User: A phenylalanine on a target loop sits at the heart of this site. The target is a Jacalin-type lectin domain-containing protein from Paramecium, possibly just one domain of it, and the binder is a 67-residue minibinder.

Target: MQNNEIHIGIERGNHKLFDDLDKMSLLAQPITILMIKIQFTHERILGIKIKYRGMDGKTIVGQSSRKLKLFGVHFQKFKIDKNDCIKEIFGFAGTSINQLGFRTYRGHQVACGSPKGQPFSFQIPNHTFIAAKGSHEEYLEYLCFRTIQLTQEQITNLANDTQINKQQSFQT

Starting binder: MKELIKKYEKLFLQFIKESKLPKDISYTKAGFKFTRYLIEKGLQDDLTDDQYNEINKVLYEKFKSLQ

How do they meet?

Model: Every structure and outcome here is computed, and none rests on a binding measurement. The phenylalanine is the target's F71, surrounded by the binder's Y8, F34, L38, Y52, I55 and L59. Binder helices 2 and 3 also hydrogen-bond to its loop's backbone.

User: Is the binder mutant F32→S + F34→I + D49→N tolerated without loss of affinity?

Model: No, predicted affinity falls sharply. In helix 2, F32 covers the target's L70 and V73, and F34 touches F71; in helix 3, D49 pairs with target K37, K67 and K69. Aromatic surface and charge go together, and no reliable pose emerges.

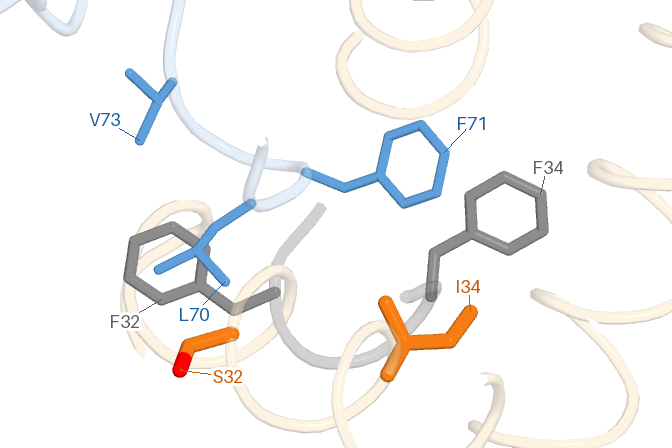
F32→S and F34→I near target L70, F71 and V73, with old side chains gray, new ones orange and target residues blue. Throughout, dashed lines are the polar contacts of just the one model drawn; the text counts only contacts that most of the models share.

User: Would T28→A + K57→R + Y60→F be a stronger or a weaker candidate?

Model: Much weaker, the prediction suggests. Alanine in helix 2 still touches the target's T41 but cannot hydrogen-bond to E43. In helix 3, F60 loses the tyrosine's contact with target H42, while position 57 hardly participates either way. The missing hydroxyls may be responsible.

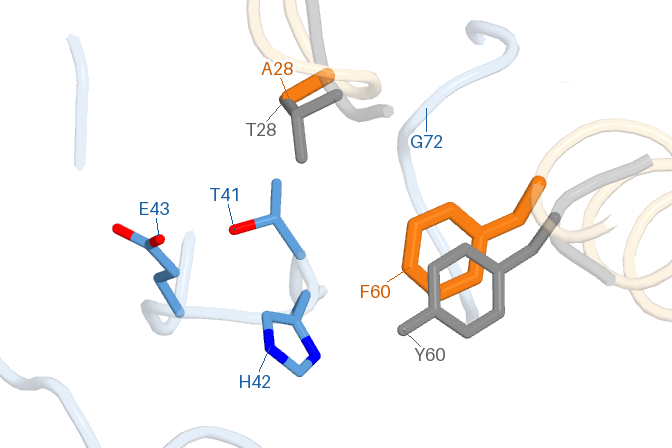
T28→A and Y60→F near target T41, H42 and E43.

User: Might F34→Q + D49→E + Y52→D bind more poorly?

Model: Yes, far poorer binding is expected, with no dependable pose. Y52 lies along the target's K69, L70 and F71 and hydrogen-bonds to their backbone. Aspartate is probably too short and polar for that, though the other substitutions cloud the blame.

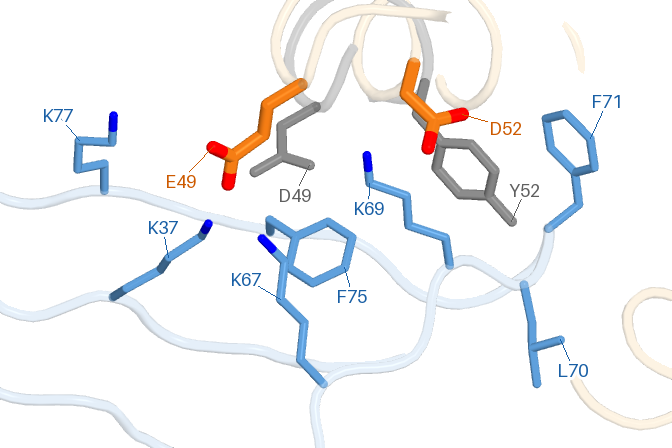
Y52→D and D49→E, overlaid on the earlier pose, near target K37, K69, L70 and F71.

User: Is Y27→H + F32→L + L47→K likely to strengthen binding?

Model: No, it is predicted to weaken it greatly. Y27 in helix 2 rests on the target's G72, and the backbone of loop residue L47 bonds to target K69. Leucine keeps position 32 hydrophobic, yet this combination yields no trustworthy complex.

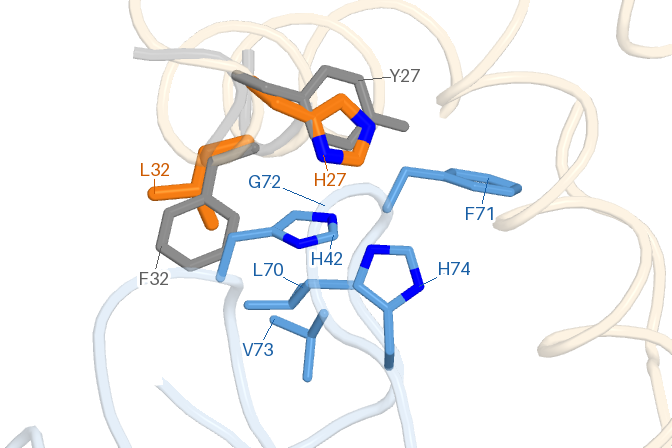
F32→L and Y27→H near target L70, G72 and V73.

User: Does affinity survive Y27→H + F32→A + Y60→F?

Model: No, the modelled loss is large, and the binder's placement is uncertain. Alanine offers little to cover the target's L70 and V73, but the contacts with G72 and H42 are at stake too.

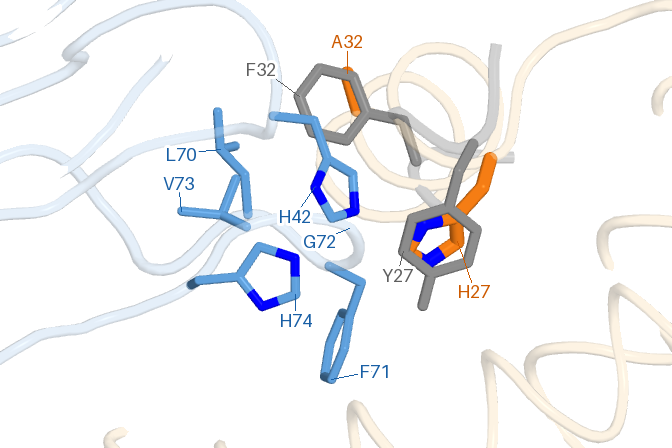
Y27→H and F32→A near target L70, G72 and V73.

User: Is T28→N + F34→V a stronger or a weaker candidate?

Model: Much weaker by prediction, without a settled pose. Asparagine may not reproduce threonine's fit at the target's T41 and E43, and valine may fall short of F71.

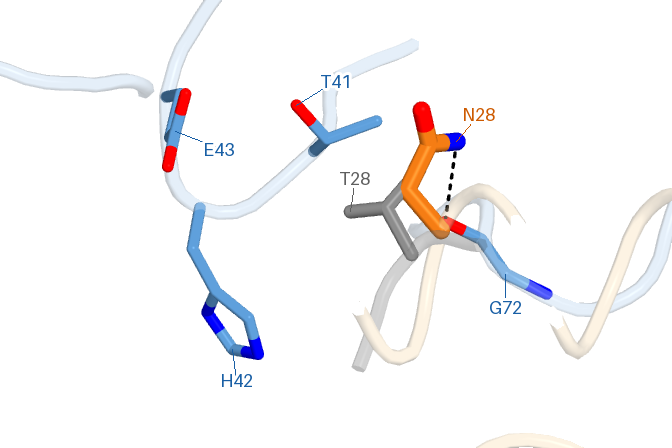
T28→N near target T41, H42 and E43.

User: Should Y27→K + L38→V + K57→E bind more poorly?

Model: Yes, far more poorly in the model, which finds no credible arrangement. The ring over the target's G72 disappears, and shortening L38 in helix 2 plausibly loosens the pocket for F71. The starting design remains the current lead.

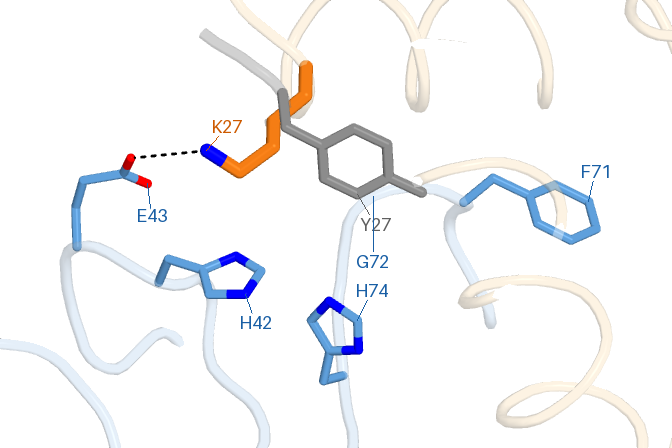
Y27→K near target H42, F71 and G72.

User: Is Y27→F + D49→E likely to strengthen binding?

Model: Yes, the prediction improves, making this the current lead. Without the hydroxyl, the ring at 27 trades the target's G72 for H42. The longer E49 keeps only the K37 salt bridge but reaches target F75. Binder L47 now touches F71, while N56 loses its hydrogen bond to target H74. Added packing may outweigh the lost polar contacts, though neither substitution can be credited alone.

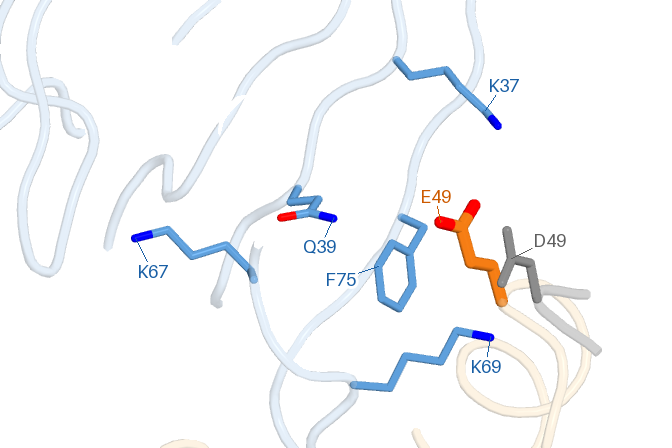
D49→E near target K37, K67, K69 and F75.

User: Does that lead tolerate T28→H + N56→D?

Model: No, computed affinity drops steeply. H28 swaps the hydrogen bond to the target's E43 for one to G72's backbone. In helix 3, D56 bonds to target H74 but loses V73's backbone, perhaps because aspartate lacks asparagine's donor group. Binder Y52 also releases the backbone of target K69.

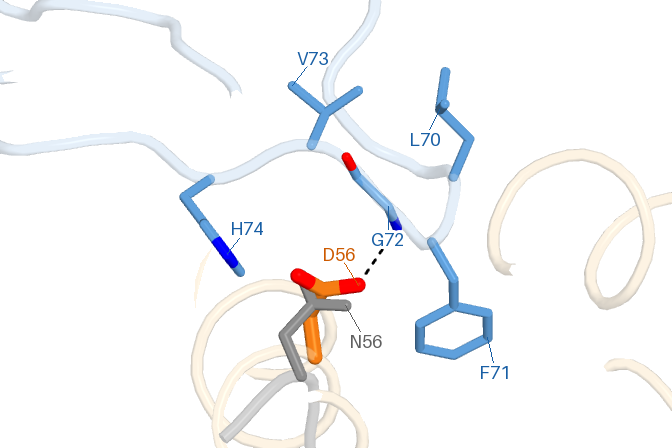
N56→D near target G72, V73 and H74.

User: Would Y52→R + N53→D be stronger or weaker?

Model: Far weaker, it appears from the model. R52 gives up the target's L70 and the backbone bond to K69, and approaches the like-charged R66. D53 gains salt bridges to target K37 and R66 but drops asparagine's bond to F75's backbone. The new charge pairs apparently cannot compensate.

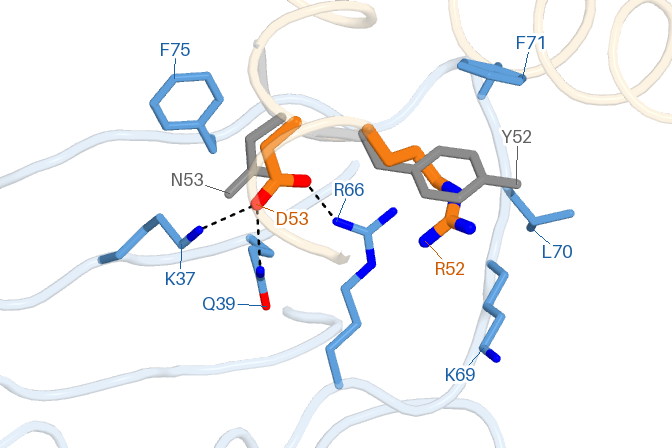
Y52→R and N53→D near target K37, R66, K69 and F75, with the old binder overlaid on the new pose.

User: Might L38→M + E49→K bind more poorly?

Model: Yes, a large decline is expected, and no convincing pose remains. Lysine replaces the acid paired with the target's K37, probably turning attraction into repulsion. Methionine may also disturb the pocket for F71.

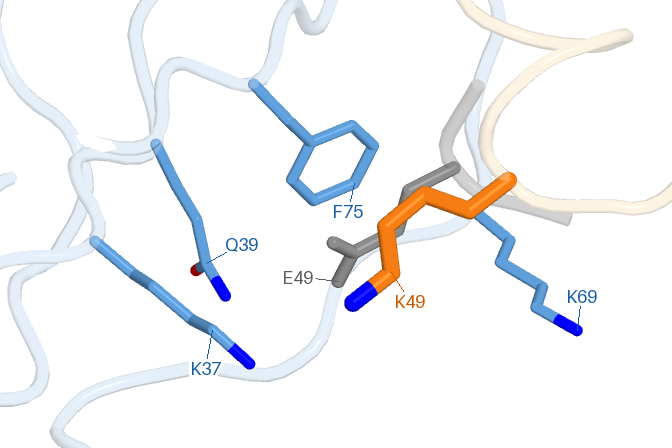
E49→K near target K37, K69 and F75.

User: Could Y52→F + N53→R + Y60→M strengthen binding?

Model: No, predicted binding is far weaker, and the pose is unresolved. F52 lacks the hydroxyl that presumably bonds to the target's K69 backbone. Arginine brings positive charge to a basic region near F75, and methionine removes the ring against H42.

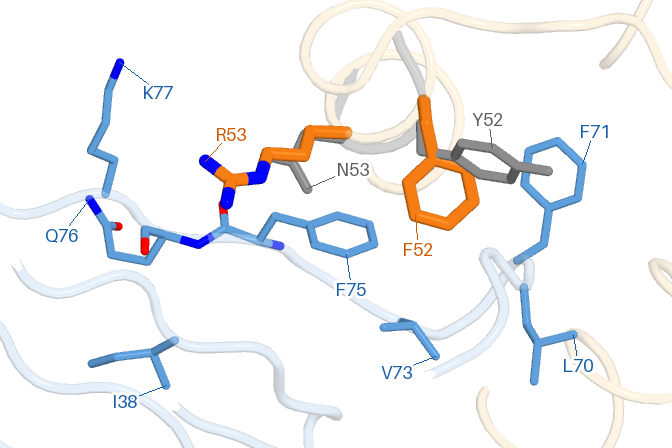
Y52→F and N53→R, overlaid on the earlier pose, near target L70, F71 and F75.

User: Is K17→A + F32→R tolerated?

Model: No, predicted affinity falls, though less drastically. Position 17 in helix 1 has no lasting target contact before or after. R32 keeps the backbone-to-backbone bond with the target's F71 but stops packing on L70 and V73, the likelier cause. The current lead stays.

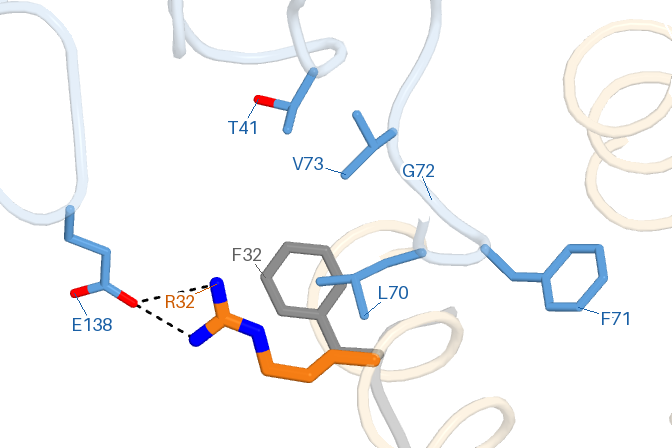
F32→R near target L70, F71 and V73.

User: Would S26→T + G31→A + Q44→M be stronger or weaker?

Model: Stronger, by prediction, and it becomes the current lead. A31 in helix 2 and loop residue M44 both pack against the target's F71, where glycine and glutamine hardly touched the target. T26, like serine, only grazes target E43. Binder F32 and L47 lose their backbone bonds, while F32 gains target G72 and Y52 gains F75. A fuller hydrophobic pocket may explain the improvement, and alanine also favors helices.

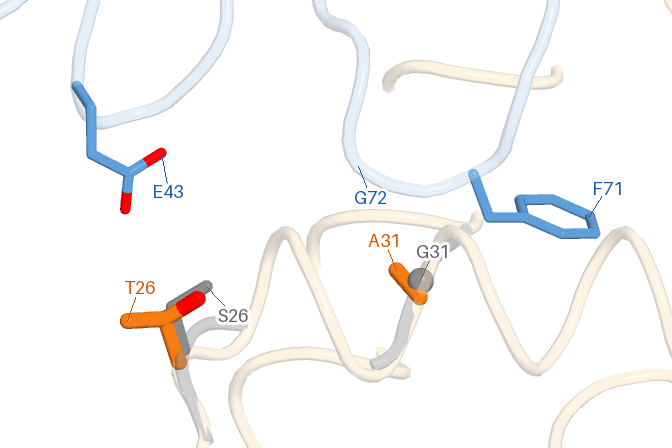
G31→A and S26→T near target E43, F71 and G72.

User: Might T28→S + A31→V + Y52→P bind more poorly than that?

Model: Yes, much poorer binding is expected, with no reliable pose. Proline removes the ring spanning the target's K69, L70, F71 and F75 and may distort helix 3. Valine could crowd F71, and serine offers T41 less surface.

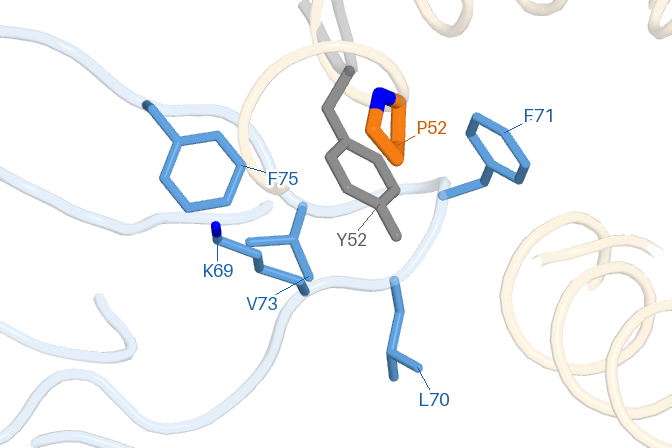
Y52→P, overlaid on the earlier pose, near target K69, L70, F71 and F75.

User: Is F27→W + L47→V likely to strengthen binding?

Model: No, the model has it far weaker. W27 keeps the target's H42, adds G72 and hydrogen-bonds to H74. However, the shorter V47 leaves F71, and binder Y52 loses F75 while gaining bonds to the loop backbone. An opened pocket may be the cost, but the contacts do not clearly explain so large a drop.

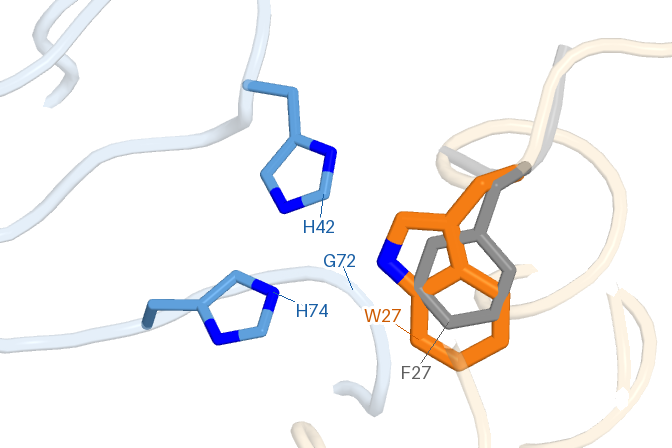
F27→W near target H42, G72 and H74.

User: Which design comes out best, and what does this target want?

Model: The best carries S26→T + Y27→F + G31→A + Q44→M + D49→E. It is predicted to bind far better than the start, with a confidently modelled interface.

Final binder: MKELIKKYEKLFLQFIKESKLPKDITFTKAAFKFTRYLIEKGLMDDLTEDQYNEINKVLYEKFKSLQ

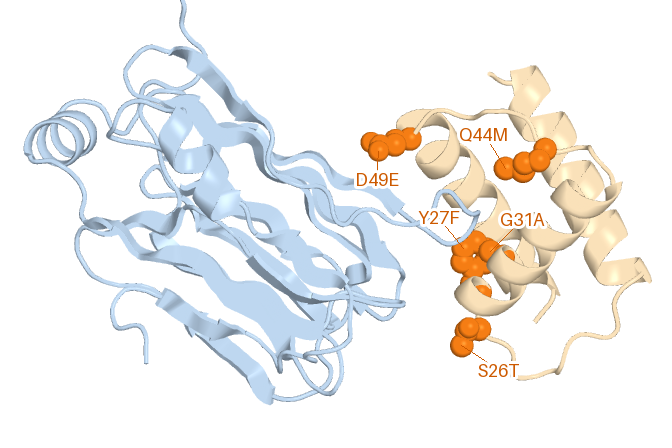
The whole final complex, with the target pale blue, the binder pale orange and side chains that differ from the start as orange spheres.

The predictions favor, above all, a hydrophobic enclosure for the target's F71, built from binder Y8, A31, F34, L38, M44, L47, Y52, I55 and L59. Beside it, they favor phenylalanine at 32 over the target's L70 and V73, and binder F27 and Y60 against H42.

The favored polar groups on the binder are T35, Y52, N53 and N56 for the target's backbone, T28 for its E43, and an acid at 49 for its K37.

The predictions discourage shrinking the pocket's side chains, replacing binder F32, T28 or Y52, and putting positive charge at 49, 52 or 53, near the target's basic residues. Because every mutant combines substitutions, these preferences for individual positions remain inferences.